# Designing a nanobody against a cyclophilin TM1367-like protein

The target is a bacterial cyclophilin TM1367-like domain-containing protein, possibly just one domain of it.

Target sequence: MPTPIRIVIKNLTLRAELNDSETAQAIASALPIESKANWWGDEIYFSTSVACDPAADARAEFEVGELGYWPPANAFCIFYGPTPISNGGKPKMANRGNPIGWVSDDTEKLHKLNKAATVRVELDQPEEEVSDGDC

Starting nanobody, numbered sequentially along the chain: EVQLVESGGGLVQAGGSLRLFCAASGFIPGVFLDAWLRQAPGKRREWVALILDEPYTWYADSVKDRFTISRDNAKNTVSLQMNSLKPEDTAIYFCARLIFDEGFLWGQGTQVTVSS

Predicted structure:
Amino acid sequence: MPTPIRIVIKNLTLRAELNDSETAQAIASALPIESKANWWGDEIYFSTSVACDPAADARAEFEVGELGYWPPANAFCIFYGPTPISNGGKPKMANRGNPIGWVSDDTEKLHKLNKAATVRVELDQPEEEVSDGDC
Amino acid sequence: EVQLVESGGGLVQAGGSLRLFCAASGFIPGVFLDAWLRQAPGKRREWVALILDEPYTWYADSVKDRFTISRDNAKNTVSLQMNSLKPEDTAIYFCARLIFDEGFLWGQGTQVTVSS
């Protein structure tokens, strides 16, 4: 099951989903995460406490709006346009990383962020009701 | 404060070779990526080559098979071997280093001029 999250950078809040991959589930279990945002072209990235190896589906090319995980720095990556090594306009990671999900909102707002920001990622769910259906 | 210092630039004839070096002025823990960039007059700075701890390298198409990036961890240096140089390789060359939680550090640059 995809895991809904929200990504908060300054006053911008983006809804997103983590996929069912092992890497994405490890990140979901570590939420909330707060870190210093860094930029590399049209990519925002930040380190996490989550250590994962490259996945079987790790790849270098990503899509606009896709989320990635970069094992060398344990980094959560948000792609919203080309990176400095991109060919043909697609986001490209330095070597390869694990696909972990997608931003659900329009990513165009990310082009307007000032650099040097704190990023926070947290579960995006309503207040939990007491509804475990077991006796 | 850690500083990156480039050396090895200069004037060279087309078809010639140069080797650039980048040294850090101290120990830098958490280095993930080293790179060389260049900026020609009137152009945007472009990424030329990068190297990671897993022996992965990447090169821009314009320099592939002519340039080789290398890392010497014992000397805390990164080098760029540039062969078969062309006038369009003329630029200020910068090294860059990705540091955990600090982002990229850049050096001051070294001029490479390739005459025809």

Every structure and every effect on binding described here is a computed prediction, not a measurement.

## The CDR1 and CDR2 loops

What does Tyr56→Ile do to the starting design? It is expected to reduce affinity, so the starting design remains the running best. The binder's Tyr56, in CDR2, lies against Asn95 in a target loop, and with isoleucine there the nanobody can no longer be placed on the target with confidence. A flat ring can cover a polar side chain in a way that a shorter, branched one may not manage.

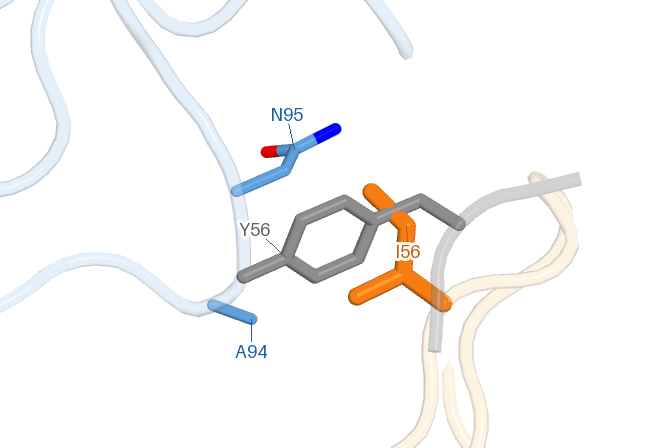
Tyr56→Ile beside the target's Ala94 and Asn95, with the old side chain in gray, the new one in orange and target residues in blue. Throughout, dashed lines are the polar contacts of just the one model drawn; the text follows the consensus of the predictions, so the two can differ.

How does Phe32→Gln, in CDR1, fare? The modelled interface improves, and this design becomes the running best. Phenylalanine rested on the target's Pro72 and Ala73, whereas glutamine makes no consistent contact in this round. Elsewhere, the binder's Leu50 gains a contact with the target's Trp40. One reading is that removing a rigid ring lets the nanobody settle differently, so giving up a local contact need not be a cost.

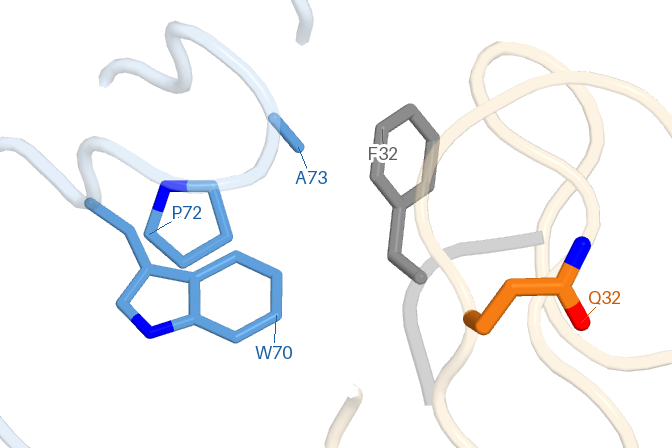
Phe32→Gln near the target's Trp70, Pro72 and Ala73.

What happens with Leu52→Lys in CDR2? The swap is predicted to impair binding severely and is dropped. Leucine sat against the target's Trp70 and Asn95, but the lysine variant has no reliable placement. Lysine is longer and ends in a charge that needs water or a partner, which probably suits this spot poorly.

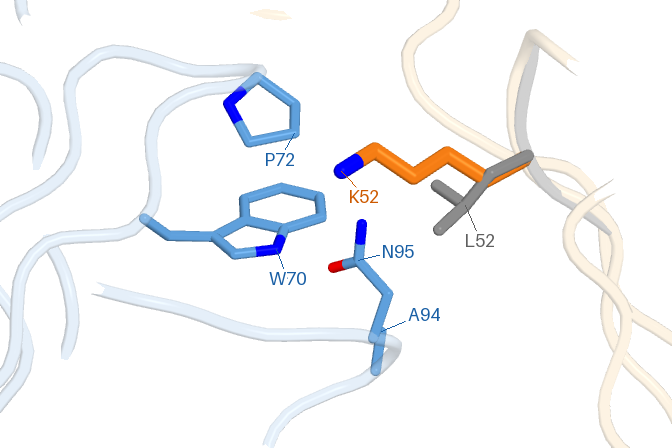
Leu52→Lys laid onto the earlier design's pose, with the target's Trp70, Pro72, Ala94 and Asn95.

What is the effect of Trp58→Val, also in CDR2? Affinity is expected to fall sharply, and the tryptophan stays. Its ring lies on Ile85, a hydrophobic residue in a target loop. With valine, the prediction does not settle on a trustworthy complex. Valine is hydrophobic too, so the likely problem is that it lacks the reach and broad face needed to cover the isoleucine.

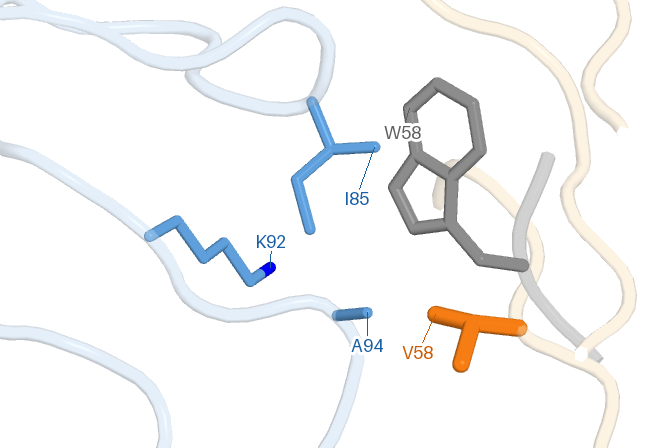
Trp58→Val with the target's Ile85, Lys92 and Ala94.

How does the pair Leu52→Ile + Tyr56→Arg compare? The modelled interface deteriorates greatly, and neither swap is kept. In the running best, Leu52 touches the target's Trp70 and Asn95, while Tyr56 rests on the target's Ala94 and Asn95 and hydrogen-bonds to the Ala94 backbone. The variant's position on the target is uncertain. Isoleucine moves a branch closer to the backbone and arginine replaces a ring with a flexible, charged chain, but this round cannot separate their effects.

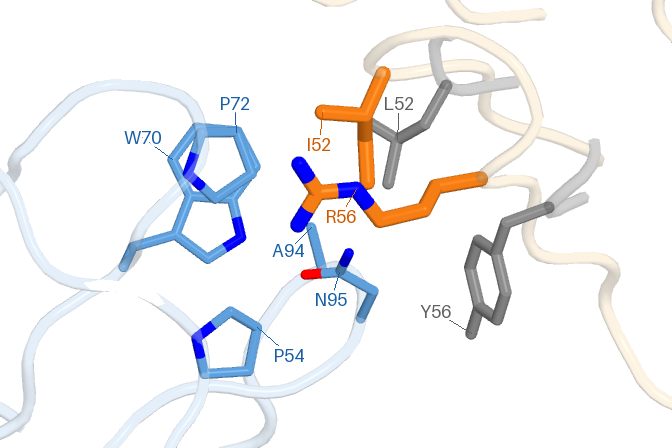
Leu52→Ile + Tyr56→Arg with the target's Pro54, Trp70, Pro72, Ala94 and Asn95.

## CDR3 and position 52 of CDR2

What comes of Phe100→Leu + Gly103→Arg in CDR3? Binding is predicted to be much impaired, so the running best is unchanged. The binder's Phe100 leaned on the target's Ser47 and Ala73, and the backbone of Gly103 formed a hydrogen bond with Asn38 on a target strand. No dependable arrangement emerges for the variant. A long arginine could crowd a place where the backbone comes so close to the target, though the loss of the phenyl ring may also contribute.

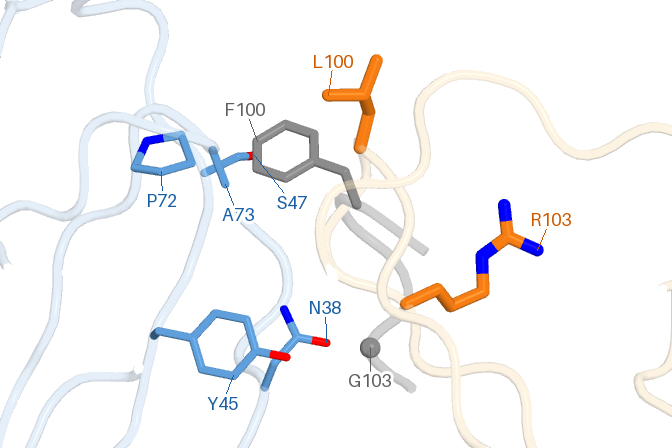
Phe100→Leu + Gly103→Arg laid onto the earlier design's pose, with the target's Asn38, Tyr45, Ser47, Pro72 and Ala73.

Where does Leu52→Tyr lead? It is expected to reduce affinity greatly and is set aside. Leucine's fit against the target's Trp70 and Asn95 gives way to a complex that cannot be modelled confidently. Aromatic rings often pair well with tryptophan, but only if there is room. Together with the lysine result, this suggests a space too tight for long or bulky side chains.

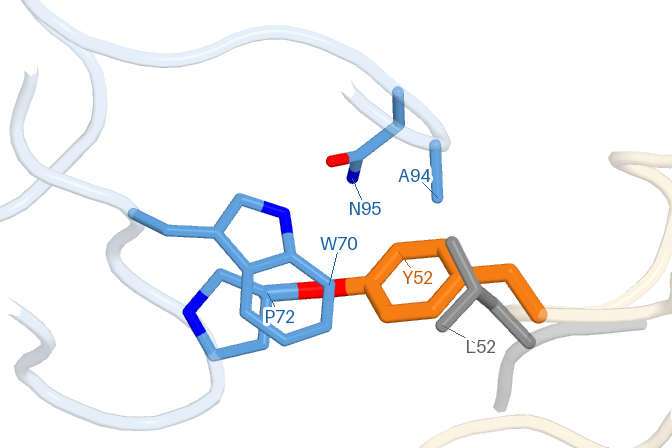
Leu52→Tyr with the target's Trp70, Pro72, Ala94 and Asn95.

And Leu52→Val? This swap is predicted to improve binding, and it joins Gln32 in the running best. Valine touches the same target residues as leucine, Trp70 and Asn95, so a change of partners does not explain the gain. Being one carbon smaller and still nonpolar, it may simply fit with less crowding.

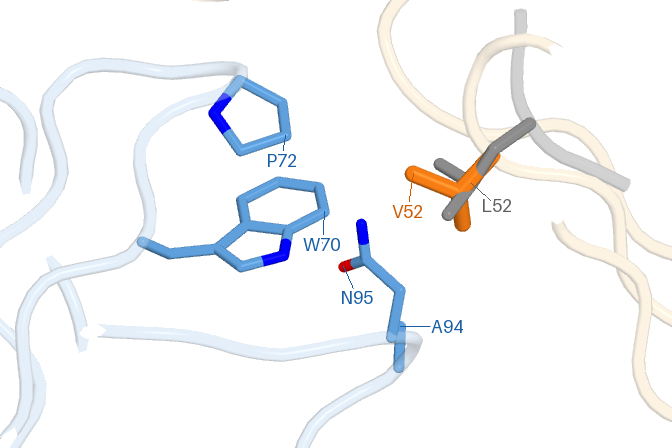
Leu52→Val with the target's Trp70, Pro72, Ala94 and Asn95.

What does Val52→Thr + Gly103→Asp bring? A large drop in affinity is expected, and the pair is discarded. Val52 lay against the target's Trp70 and Asn95, and Gly103 only grazed the target's Asn38 and Tyr45. After the swaps, the nanobody's placement is unresolved. Threonine keeps valine's shape but trades a methyl for a hydroxyl, while aspartate adds bulk and charge where there was no side chain. Either or both could be responsible.

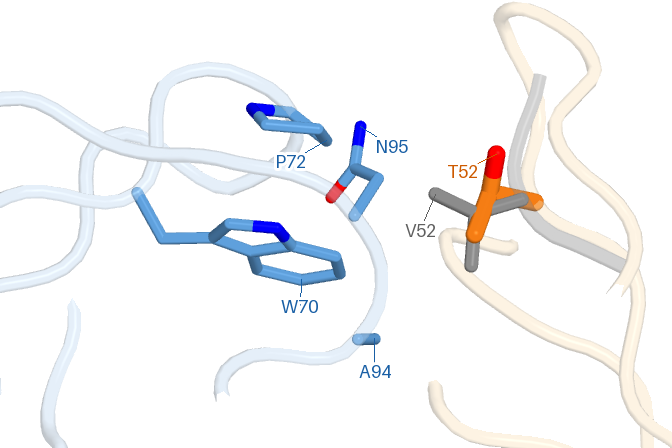
Val52→Thr laid onto the earlier design's pose, with the target's Trp70, Pro72, Ala94 and Asn95.

How do the CDR3 swaps Leu98→His + Phe100→Ser fare? Together they are expected to enhance affinity, and both enter the running best. Leu98 rested on the target's Tyr45 and Trp70. Histidine gives up Trp70 but stays against Tyr45 and adds a hydrogen bond to it, as a ring with polar nitrogens can. At binder position 100, phenylalanine's contacts with the target's Ser47 and Ala73 shrink to a faint touch between serine and Ala73.

The hydrogen bond is an appealing explanation, but shedding the phenyl ring could matter as well, and neither swap is tested alone. The pair does show that a large side chain at position 100 is dispensable in this setting.

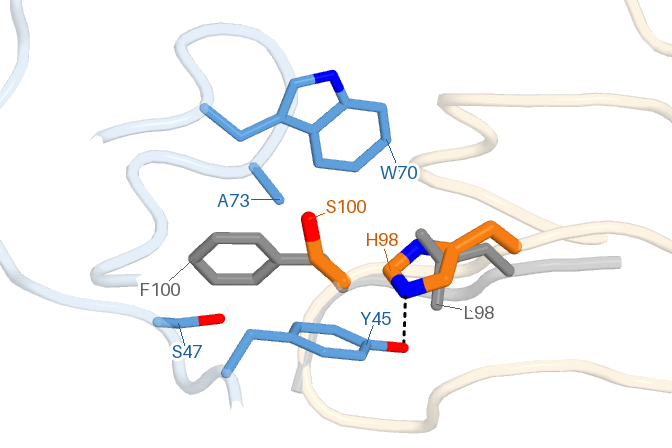
Leu98→His + Phe100→Ser with the target's Tyr45, Ser47, Trp70 and Ala73.

What does Gly103→Ala do? The modelled interface deteriorates sharply, so glycine is retained. Glycine brushed the target's Asn38 and Tyr45, and alanine brushes only Asn38, a difference too small to account for the result. Glycine may allow a backbone turn or a close approach that even a methyl group disturbs. That would also fit the earlier pairs that put arginine or aspartate here.

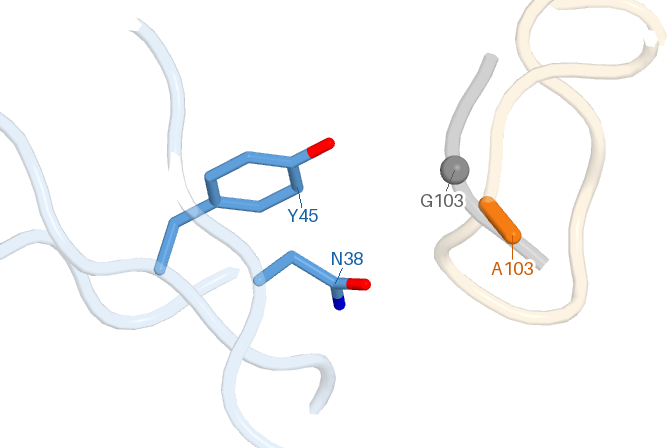
Gly103→Ala with the target's Asn38 and Tyr45.

## Across the three loops

What follows from Gln32→Phe + Tyr56→Ile? The combination is predicted to impair binding heavily and is not carried forward. In the current running best, Gln32 lies against the target's Trp70, Pro72 and Ala73, but the restored phenylalanine finds no lasting contact. Ile56 still reaches the target's Asn95, as tyrosine did, while the binder's Leu50 loses touch with the target's Ala94. The first two rounds favored glutamine at 32 and tyrosine at 56 individually, so both swaps plausibly contribute.

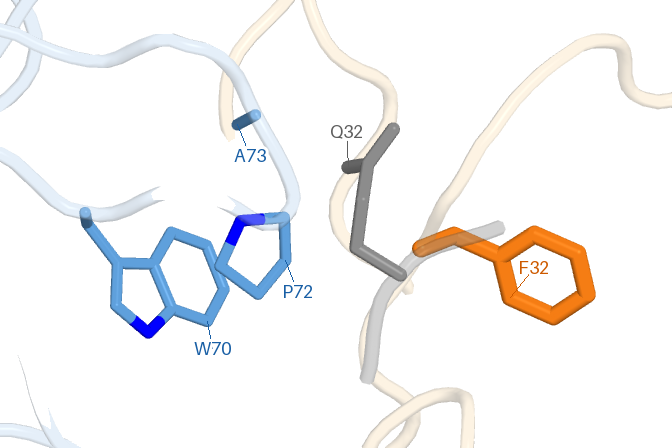
Gln32→Phe with the target's Trp70, Pro72 and Ala73.

What about Glu102→Val in CDR3? Predicted binding is essentially unchanged, and the running best keeps its glutamate. That residue only skimmed the target's Asn38, and valine has no regular partner. The binder's Val52 picks up a contact with the target's Pro72, with no clear benefit. Since a negative charge can give way to a nonpolar group, this side chain probably contributes little, in contrast to the sensitive position next door.

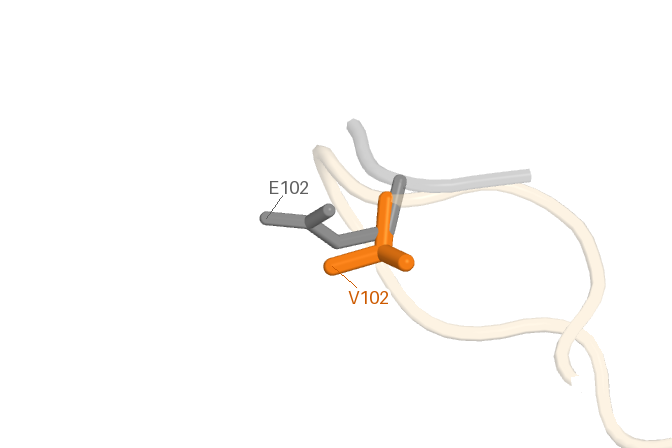
Glu102→Val, with no target residue close enough to be drawn.

How does Tyr56→Phe + Ile99→Leu compare? Affinity is expected to stay about the same, and neither swap is adopted. Tyrosine touched the target's Asn95, and phenylalanine touches both Asn95 and Ala94. Binder position 99, in CDR3, does not consistently meet the target with either side chain. The result suggests that the ring at 56 matters more than its hydroxyl.

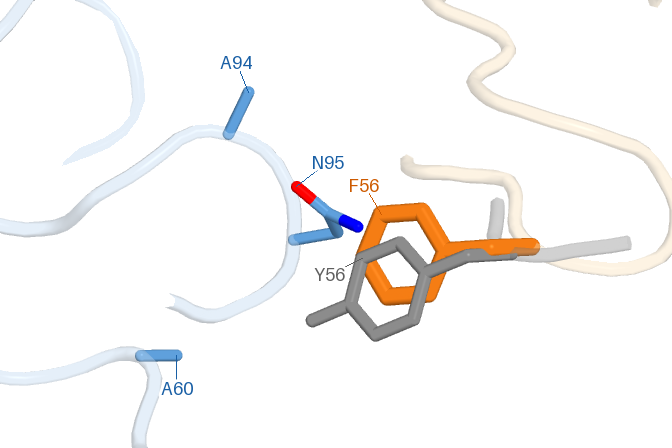
Tyr56→Phe with the target's Ala60, Ala94 and Asn95.

What happens with Val31→Ala + Tyr56→Phe? The modelled interface holds roughly level, and the running best stands. Neither valine nor alanine at CDR1 position 31 keeps up a contact with the target, while Phe56 again adds the target's Ala94 to the existing contact with Asn95. Similar outcomes with different companion swaps strengthen the inference that either aromatic residue serves at 56.

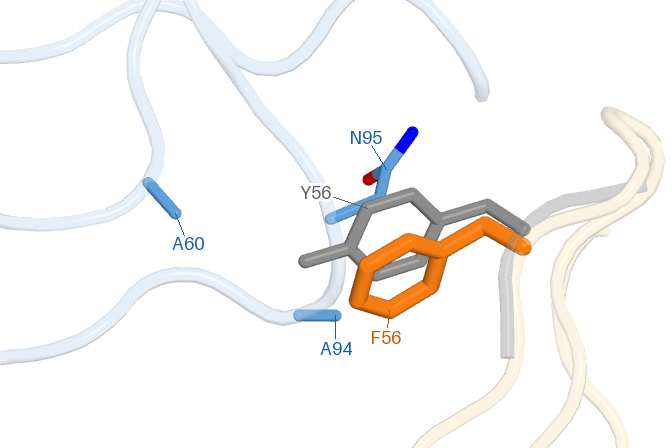
Tyr56→Phe near the target's Ala60, Ala94 and Asn95.

## CDR2 positions 50 and 52

What is the effect of Leu50→Gly? It is expected to reduce affinity drastically, so leucine stays. This binder side chain bridges Trp40 on a target strand and Ile85 and Ala94 in the target's loops. Without it, no convincing complex is predicted. Glycine probably leaves a gap among these nonpolar residues, and it may also loosen the binder's own backbone.

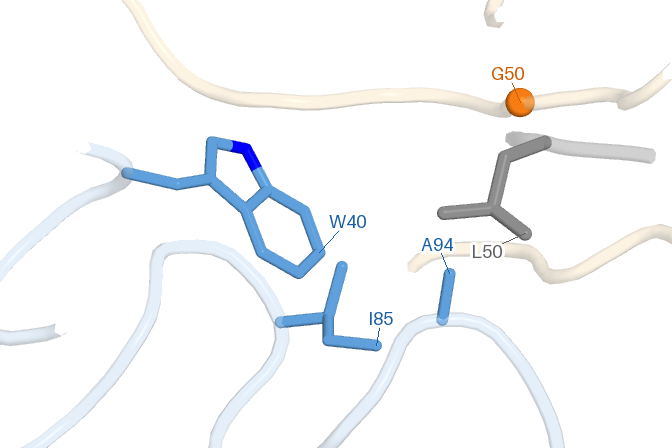
Leu50→Gly with the target's Trp40, Ile85 and Ala94.

How does Val52→Ser fare? It is predicted to impair binding greatly, and valine is kept. In the running best, valine sits against the target's Asn95, which serine hardly reaches. Contacts with the target's Trp70 also shift, as the binder's His98 gains one and Gln32 loses one. Trimming leucine to valine helped, but serine is apparently too small, too polar or both.

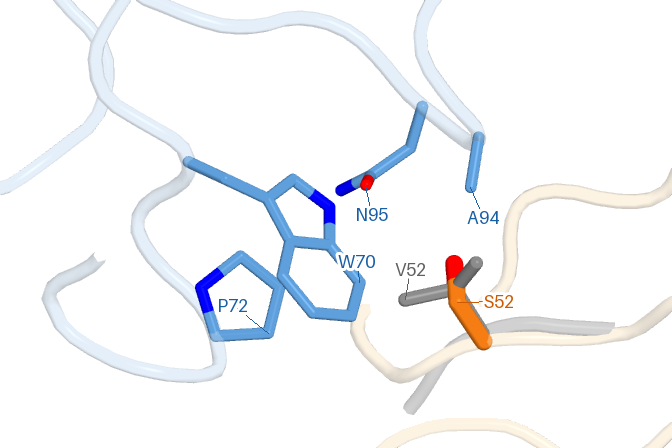
Val52→Ser with the target's Trp70, Pro72, Ala94 and Asn95.

## The whole interface

The best design overall carries Phe32→Gln + Leu52→Val + Leu98→His + Phe100→Ser. It is predicted to bind far better than the starting nanobody, and its interface is modelled with confidence.

Final sequence: EVQLVESGGGLVQAGGSLRLFCAASGFIPGVQLDAWLRQAPGKRREWVALIVDEPYTWYADSVKDRFTISRDNAKNTVSLQMNSLKPEDTAIYFCARHISDEGFLWGQGTQVTVSS

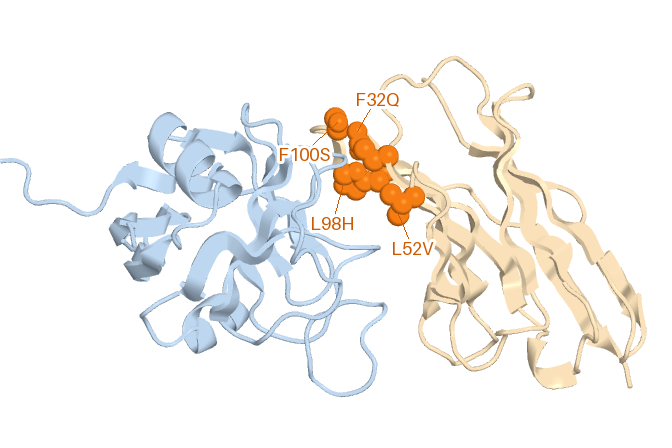
The whole final complex, with the target in pale blue, the binder in pale orange and the side chains that differ from the start as orange spheres.

On the target's hydrophobic patch, the predictions favor substantial nonpolar side chains: the binder's Leu50 against Trp40, Ile85 and Ala94, and its Trp58 over Ile85. The binder's framework Trp47 also meets the target's Trp40 and Pro84, and its Phe104 meets Trp40, though neither is varied here.

Beside the target's Asn95, they favor a compact nonpolar residue at binder position 52, with valine the best tried, and an aromatic ring at 56, either tyrosine or phenylalanine. Against the target's Trp70, Pro72 and Ala73, they prefer glutamine to phenylalanine at binder position 32, with the binder's untested Leu33 also resting on Trp70.

In CDR3, they favor His98, hydrogen-bonded to the target's Tyr45, together with a small Ser100, and they favor glycine at 103. The binder's Asp101 hydrogen-bonds to the target's Ser47 in both the starting and final models, although its importance is untested. Binder positions 31, 99 and 102 appear to tolerate the swaps tried.

The predictions argue against stripping down Leu50 or Trp58, replacing the ring at 56 with a non-aromatic side chain, putting a bulky, charged or small polar residue at 52, and adding even a methyl group at 103.